# Reading a minibinder's interface with CutA

A leucine near the C-terminus, the middle one of three in a row, is the landmark of this site on the cation tolerance protein CutA from Leptospirillum. The trio lies in a loop, close to a helix and the protein's N-terminus. The binder is a 63-residue minibinder. All structures and binding outcomes here are computed predictions, not laboratory measurements.

Target sequence: MSVSLLLFSHPDVQAAEHLVRTLVEDRVIACGHLFPAGVSIYSWEGKTVRDQEVNVLVKLSRAACPVAMERIRAAHPYRVPEILSWSVEEGNPDYLEWVLSSSLLLRNEKESR

Starting binder: DPEAYLASGEDAQRFLVEYNDYFFLFLDDGRLRVVPDPDADVTPEMREAFAVAERRINEARAR

Predicted starting complex, target first:
């Protein structure tokens, strides 16, 4: 059973929310939690930069990570966006199963009747 | 025989959930692609099963 977490940042909270919504609706991800906007500090082109960004913590199947990363990258305004993923070692088994079944790009044509 | 135990979209979905460690998913013009993980120990029967599951899921998605 392979559930992943995925973290990405975004400069625009409304755009990030829209992206997460479409990923959930398309069953690419099970859910995404948008944190309140914060400050990122980093080096870029020899300067220390301060930006205001929202972070999004996503739960999804490992199998869907490539699609999720590509969708996020393609919709992202940055050329080198922060998109990271890592595996979940353990968790609530019922929650993990829900994440898997909700993030394999499977549509609920009939909700198990 | 994969054609037999993956006869429905629901059977195909359950199979993909069970074998989630062995593949990656892609979306190509609205069609789901189930790609075996090259680093996983995927047997010939499993490869056939993934192809059958892919077909069943896309049939269900097409209406």

In the starting model, the binder's first strand runs past target Arg62, Ala63 and Pro66, while the loop before it meets target Met1 and Ser2. Side chains from the binder's strands and helices gather around the target's Leu104, Leu105 and Leu106. Each mutant is made from, and compared with, the best design so far, called the parent.

## The binder's strands

Problem: Suppose Leu32→Phe were present. Would the design be predicted to bind more poorly?

Solution: No, it is predicted to bind better. On the binder's second strand, Leu32 packs against target Leu105. Phenylalanine keeps that contact and also reaches target Val67, so the larger ring probably bridges the two hydrophobic side chains. Elsewhere, binder Gln13 gains a hydrogen bond to the backbone of target Ser101, binder Val17 meets target Leu100, and binder Leu25 meets target Ala64, though binder Leu27 loses target Leu105. Phe32 is carried forward in the new parent.

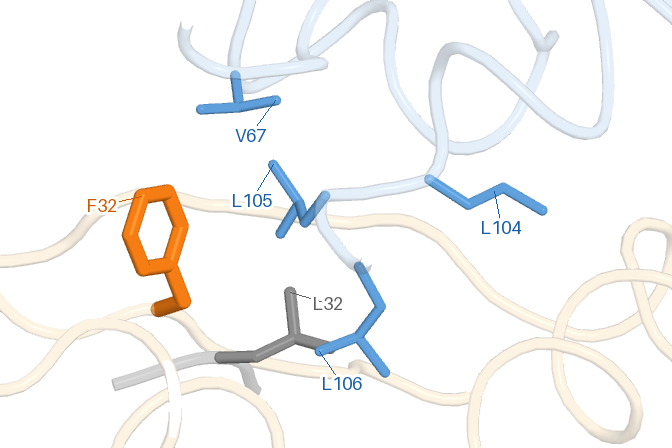
Leu32→Phe beside target Val67 and Leu104 to Leu106, with the old side chain gray, the new one orange and the target's residues blue. These views use one predicted model apiece and draw its polar contacts as dashes; the discussion ignores those that don't recur across predictions.

Problem: Does Phe24→Trp strengthen the binder's predicted hold on the target?

Solution: No, predicted binding gets weaker. Phe24, on the first strand, rests against target Arg62, Ala63 and Pro66. Tryptophan touches the same residues, so its extra bulk brings no new partner, and binder Val17 loses contact with target Ser101. These small differences do not fully explain the decline.

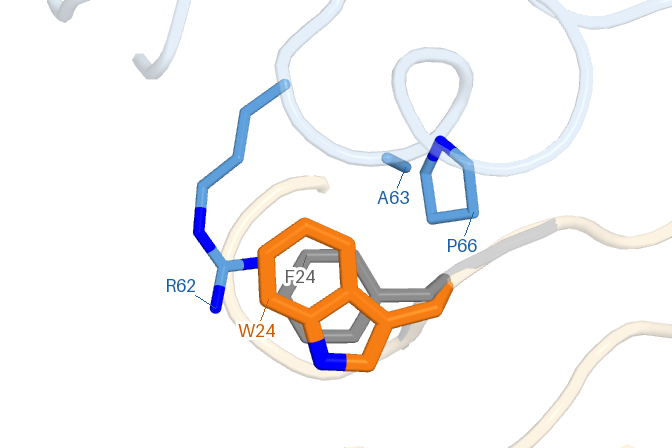
Phe24→Trp with target Arg62, Ala63 and Pro66.

Problem: Is Phe23→Tyr expected to make this a better binder?

Solution: No, the prediction is far worse. Binder Phe23, also on the first strand, packs against target Ala63 and Leu104. Tyrosine adds only a hydroxyl, yet the mutant cannot be placed confidently on the target. That polar group may find neither room nor a partner in these nonpolar surroundings.

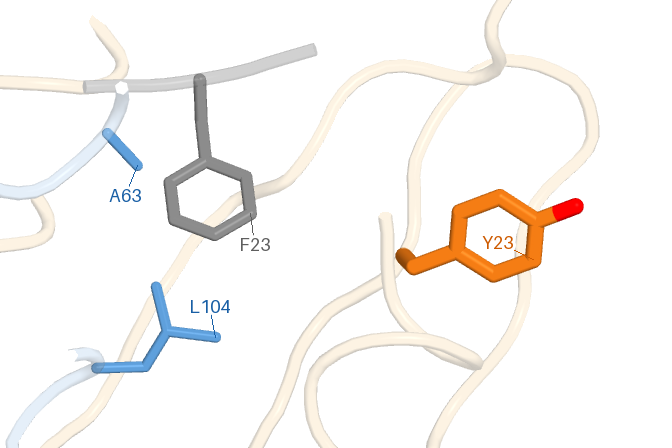
Phe23→Tyr laid onto the parent's pose, with target Ala63 and Leu104.

Problem: How does the Leu25→Ala mutant stack up against the parent in predicted binding?

Solution: It falls far behind. Binder Leu25 makes backbone-to-backbone hydrogen bonds with target Ala63 and Val67, and packs against target Ala63, Ala64, Leu104 and Leu105. The mutant has no reliable bound arrangement. Alanine has the same backbone groups, which suggests that leucine's side chain is needed to fill the space between the target's helix and loop.

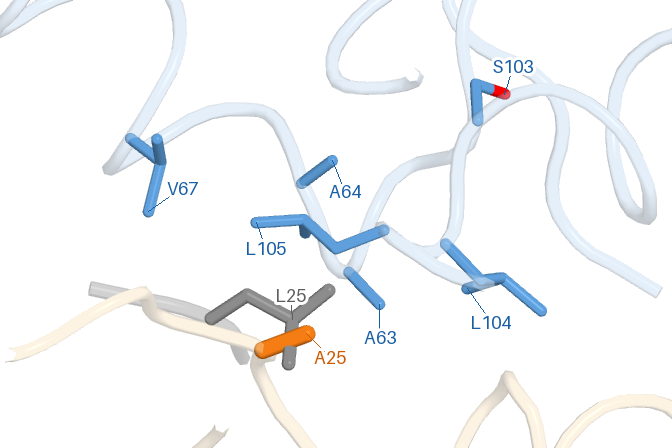
Leu25→Ala among target Ala63, Ala64, Val67, Leu104 and Leu105.

## The binder's third helix

Problem: Explain what Arg56→Val does to predicted binding.

Solution: It greatly impairs predicted binding. Binder Arg56 only grazes target Leu106, yet with valine the modelled complex becomes uncertain. So faint a contact does not explain the loss. One possibility is that valine, which branches close to the backbone and is a poorer helix former, unsettles the binder itself.

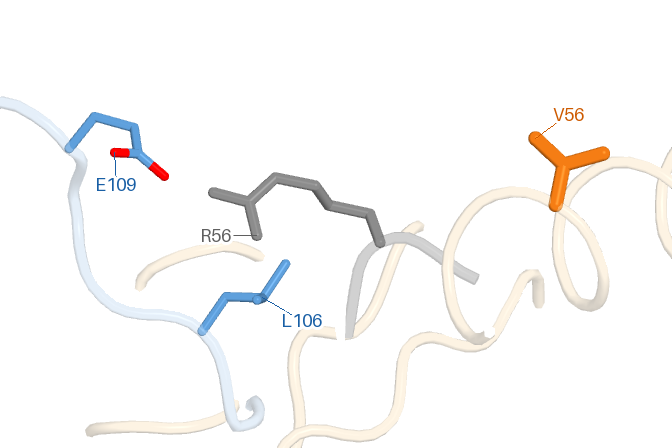
Arg56→Val laid onto the parent's pose, with target Leu106 and Glu109.

## The first strand and its partners

Problem: If Leu25→Ser were introduced, would predicted binding suffer?

Solution: Yes, severely. Serine is small and polar, and no dependable placement of the binder emerges. As with alanine, the likely cause is the loss of leucine's packing against target Ala63, Ala64, Leu104 and Leu105, which a hydroxyl cannot replace.

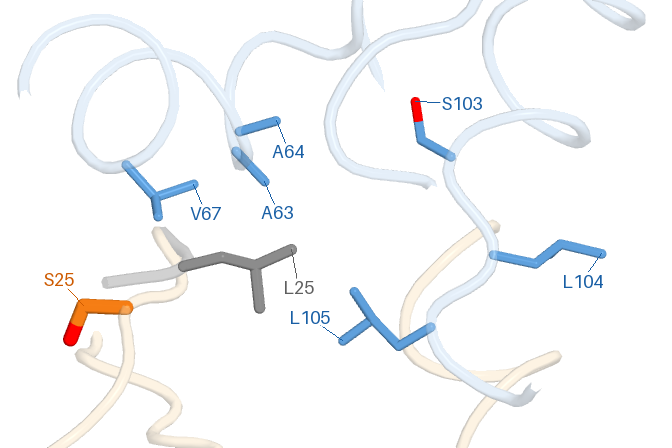
Leu25→Ser with target Ala63, Ala64, Val67, Leu104 and Leu105.

Problem: Does Phe23→Val tighten binding in the model?

Solution: No, modelled binding becomes much weaker. Where phenylalanine packs against target Ala63 and Leu104, valine merely brushes target Arg62 and Ala63. The binder shifts: its Asn20 loses both the hydrogen bond to target Ser2 and the contact with target Leu100, and its Leu25 leaves target Ala64. Being hydrophobic is apparently not enough here without the ring's reach and shape.

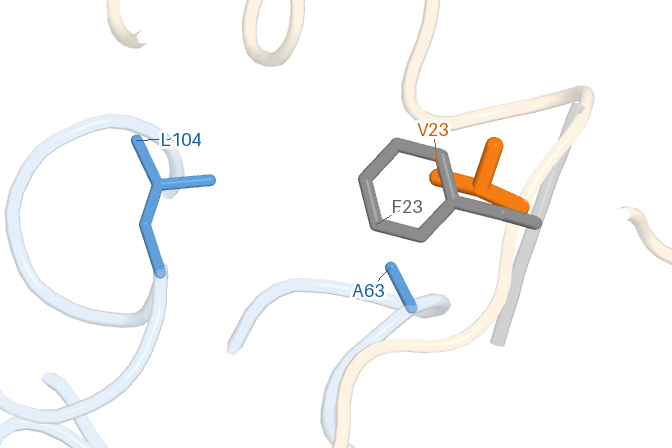
Phe23→Val with target Ala63 and Leu104.

## The second helix and the loop after it

Problem: Does Leu16→Val give a better predicted binder?

Solution: No, a far worse one. Leu16, in the binder's second helix, lies just within reach of target Leu104 and Leu106. With valine, the binder's position on the target is unresolved. These marginal contacts explain little, but leucine may support the helix or its packing within the binder.

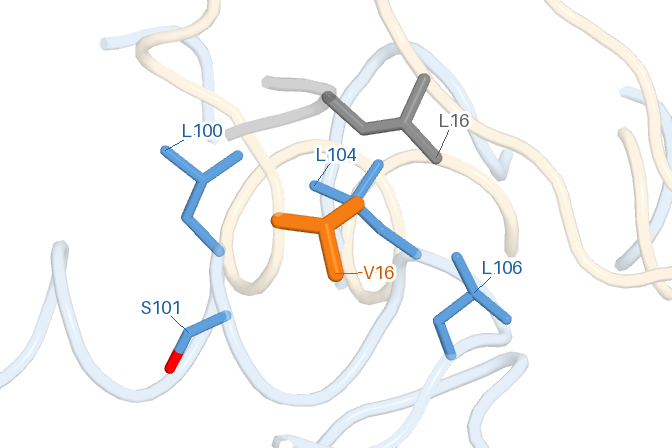
Leu16→Val laid onto the parent's pose, with target Leu100, Ser101, Leu104 and Leu106.

Problem: Where does the Asp21→Gly mutant stand against the parent in computed binding?

Solution: It stands far behind. Asp21, in the binder's loop, hydrogen-bonds to target Ser2 and uses its backbone to bond with target Arg62. No convincing complex is found for the mutant. Glycine removes the carboxylate and makes the loop more flexible, and either change could be responsible.

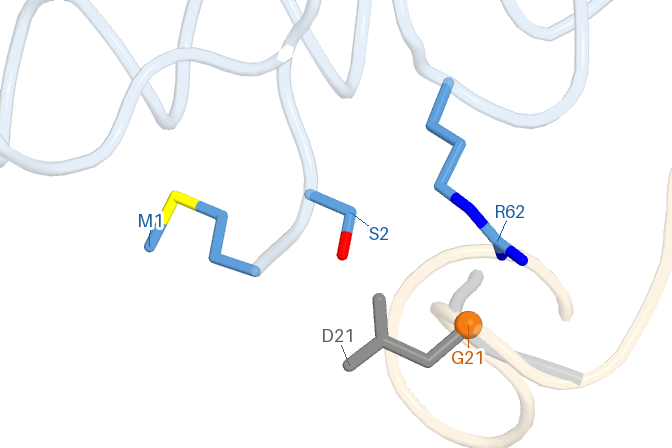
Asp21→Gly laid onto the parent's pose, with target Met1, Ser2 and Arg62.

Problem: What does Asp21→Asn do to the expected binding?

Solution: It sharply impairs expected binding, again leaving the binder's placement in doubt. Asparagine is close to aspartate in size and can form hydrogen bonds, but it is neutral. Together with the glycine result, this suggests that the carboxylate itself matters near target Ser2 and Arg62.

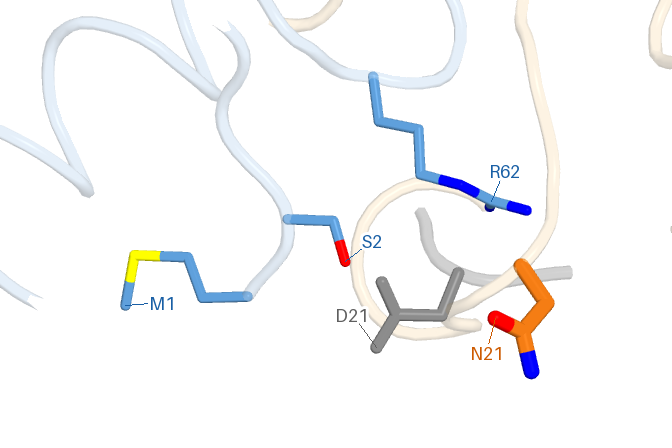
Asp21→Asn laid onto the parent's pose, with target Met1, Ser2 and Arg62.

## Between the target's helix and leucine loop

Problem: Suppose the binder carried Leu25→Tyr. Would it be a poorer binder in the prediction?

Solution: Yes, much poorer, and its docking is unreliable. Tyrosine brings a long, rigid ring and a hydroxyl to the space bounded by target Ala63, Ala64, Leu104 and Leu105. Since smaller residues also fare badly, this space seems to select for leucine's shape rather than for bulk.

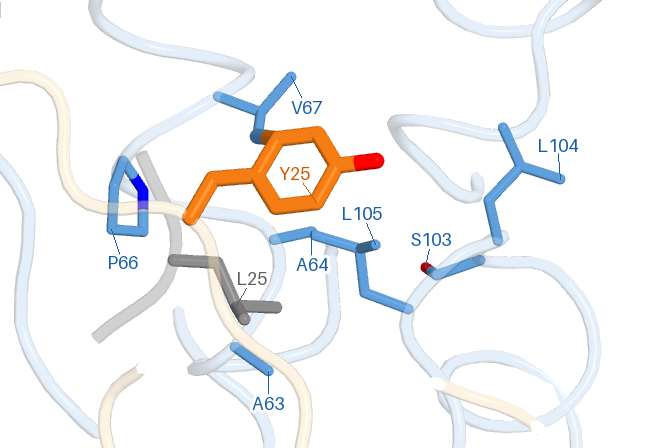
Leu25→Tyr with target Ala63, Ala64, Pro66, Val67, Leu104 and Leu105.

Problem: Does Leu25→Glu strengthen the computed grip on the target?

Solution: No, computed binding weakens greatly, with no trustworthy bound structure. Glutamate is near leucine in size, but would put a charge among the target's alanines and leucines. Stripping water from a carboxylate without offering it a partner is costly, and that probably applies here.

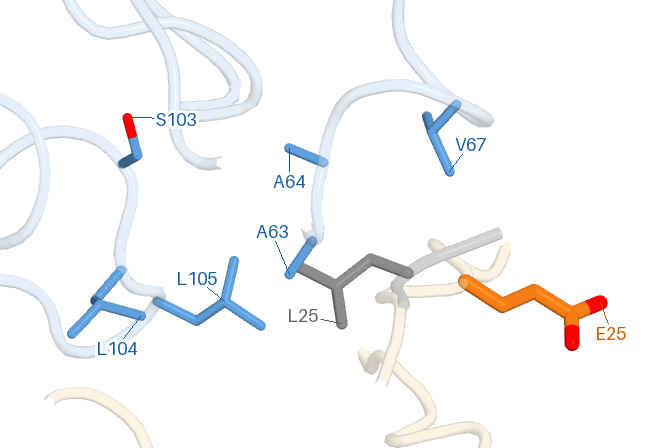
Leu25→Glu with target Ala63, Ala64, Val67, Leu104 and Leu105.

## Along the binder's second helix

Problem: Is the design predicted to bind better with Gln13→Lys?

Solution: No, far worse. Binder Gln13 hydrogen-bonds to the backbone of target Ser101 and packs against target Leu106. The lysine mutant yields no credible complex. Lysine may fail to reproduce the amide's bonding geometry, and its positive charge may be unwelcome near target Arg107.

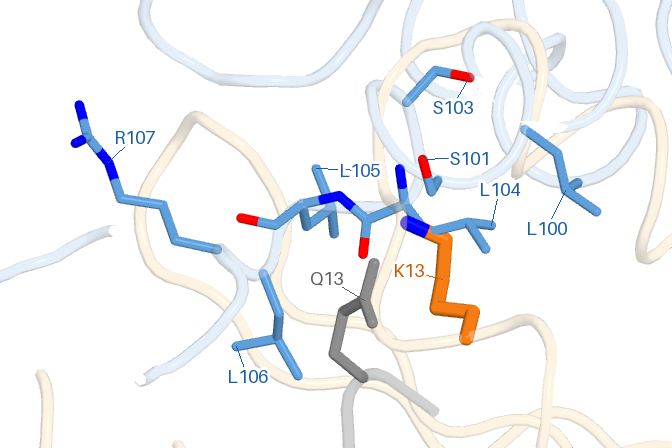
Gln13→Lys laid onto the parent's pose, with target Ser101, Leu106 and Arg107.

Problem: How does the Asn20→Thr mutant compare with the parent in predicted binding?

Solution: It trails by a wide margin. Just past the helix, binder Asn20 hydrogen-bonds to the backbone of target Ser2 and packs against target Leu100. The mutant's binding position is uncertain. Threonine is also polar, but being shorter and branched, it may miss that bond or distort the loop.

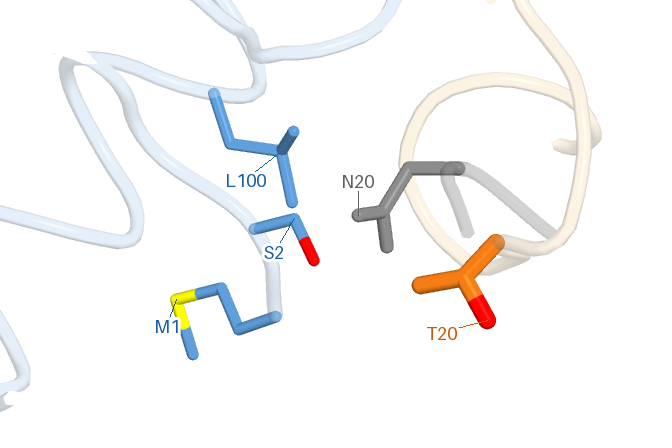
Asn20→Thr laid onto the parent's pose, with target Met1, Ser2 and Leu100.

Problem: Explain the predicted effect of Leu16→Asn on binding.

Solution: Predicted binding is badly impaired, and the complex cannot be modelled with confidence. Leucine's light contact with target Leu104 and Leu106 again explains little. Asparagine is polar and, like valine, a poorer helix former than leucine, so the damage may lie within the binder.

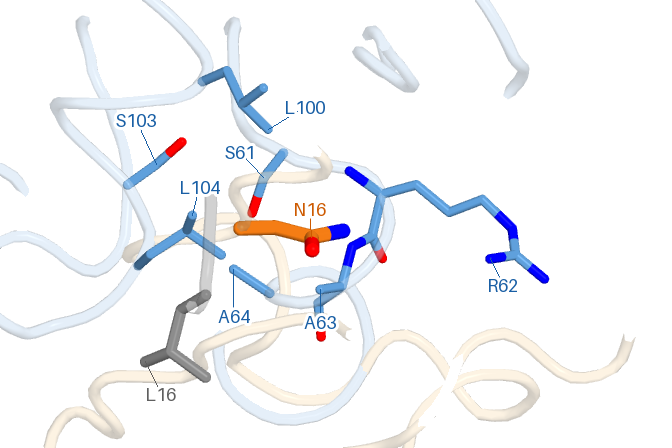
Leu16→Asn laid onto the parent's pose, with target Arg62, Ala63, Leu100 and Leu104.

Problem: With Leu16→Met in place, would the design be expected to bind less well?

Solution: Yes, though the predicted loss is smaller than with valine or asparagine. Methionine packs against target Leu106, which leucine only skims, so added contact does not guarantee a better design. Being hydrophobic and helix-friendly, methionine perhaps preserves part of leucine's structural role without matching its fit.

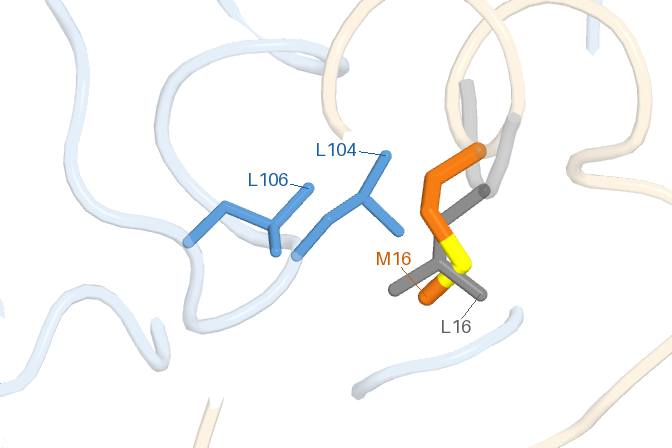
Leu16→Met with target Leu104 and Leu106.

## The first strand's aromatic residues

Problem: Does Phe24→Gln strengthen modelled binding?

Solution: No, modelled binding gets weaker. Glutamine keeps the contact with target Pro66 but loses target Arg62 and Ala63, although binder Leu16 now packs against target Leu104. With tryptophan also behind, phenylalanine seems the best fit for this surface of the residues tried.

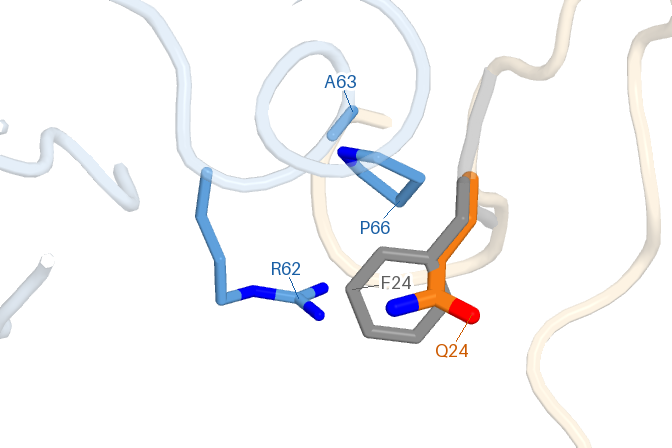
Phe24→Gln with target Arg62, Ala63 and Pro66.

Problem: Does Phe23→His make a better binder, according to the prediction?

Solution: No, a far worse one, with no well-defined placement. Histidine offers target Ala63 and Leu104 a flat ring, but a smaller and more polar one. Taken with tyrosine and valine, it suggests that this position needs both phenylalanine's size and its nonpolar character.

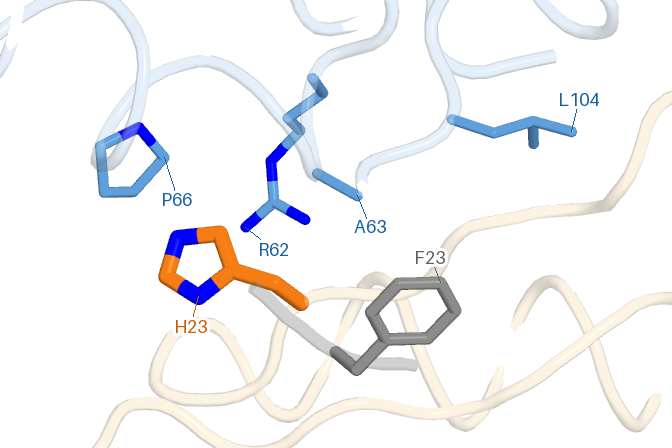
Phe23→His with target Arg62, Ala63, Pro66 and Leu104.

## The third helix beside the leucine loop

Problem: How does the Arg61→Lys mutant measure up to the parent in predicted binding?

Solution: It comes out ahead. Binder Arg61 hydrogen-bonds to the backbones of target Asp26 and Leu105. Lysine keeps those bonds and the positive charge while also packing against Leu105, though binder Val17 loses target Leu100. The slimmer side chain probably lies more closely against the leucine. Lys61 is kept.

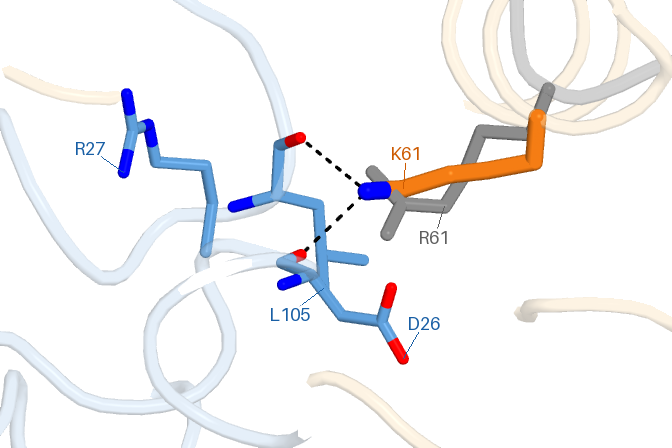
Arg61→Lys with target Asp26, Arg27 and Leu105.

## The whole interface

The best design combines Leu32→Phe and Arg61→Lys. It is predicted to bind far better than the starting design, and its interface is modelled with confidence.

Final binder: DPEAYLASGEDAQRFLVEYNDYFFLFLDDGRFRVVPDPDADVTPEMREAFAVAERRINEAKAR

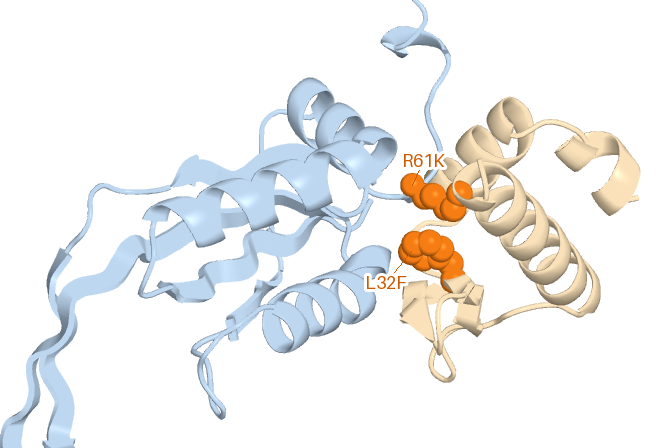
The final complex, with the target pale blue, the binder pale orange and the side chains that differ from the start as orange spheres.

The predictions favor close hydrophobic packing between the target's helix and leucine loop. Binder Leu25 sits at the center, combining backbone hydrogen bonds with a side chain that none of the smaller, larger or charged replacements matches. Phenylalanine is preferred at binder position 23, against target Ala63 and Leu104, and at position 24, against target Arg62, Ala63 and Pro66. Both retained mutations involve target Leu105: Phe32 bridges it to target Val67, and Lys61 packs against it while bonding to its backbone.

Around this core, the predictions favor particular polar groups on the binder: the amides of Gln13 and Asn20 for the backbones of target Ser101 and Ser2, and the carboxylate of Asp21 near Ser2. Binder Asp37 and Arg14 also form salt bridges with target Arg62 and Glu109, though no mutant tests their value.

The predictions argue against putting polar groups into the hydrophobic core, shrinking its side chains, or adding bulk that reaches no new partner. They also favor keeping binder Leu16 and Arg56, whose faint contact with the target does not make them safe to replace.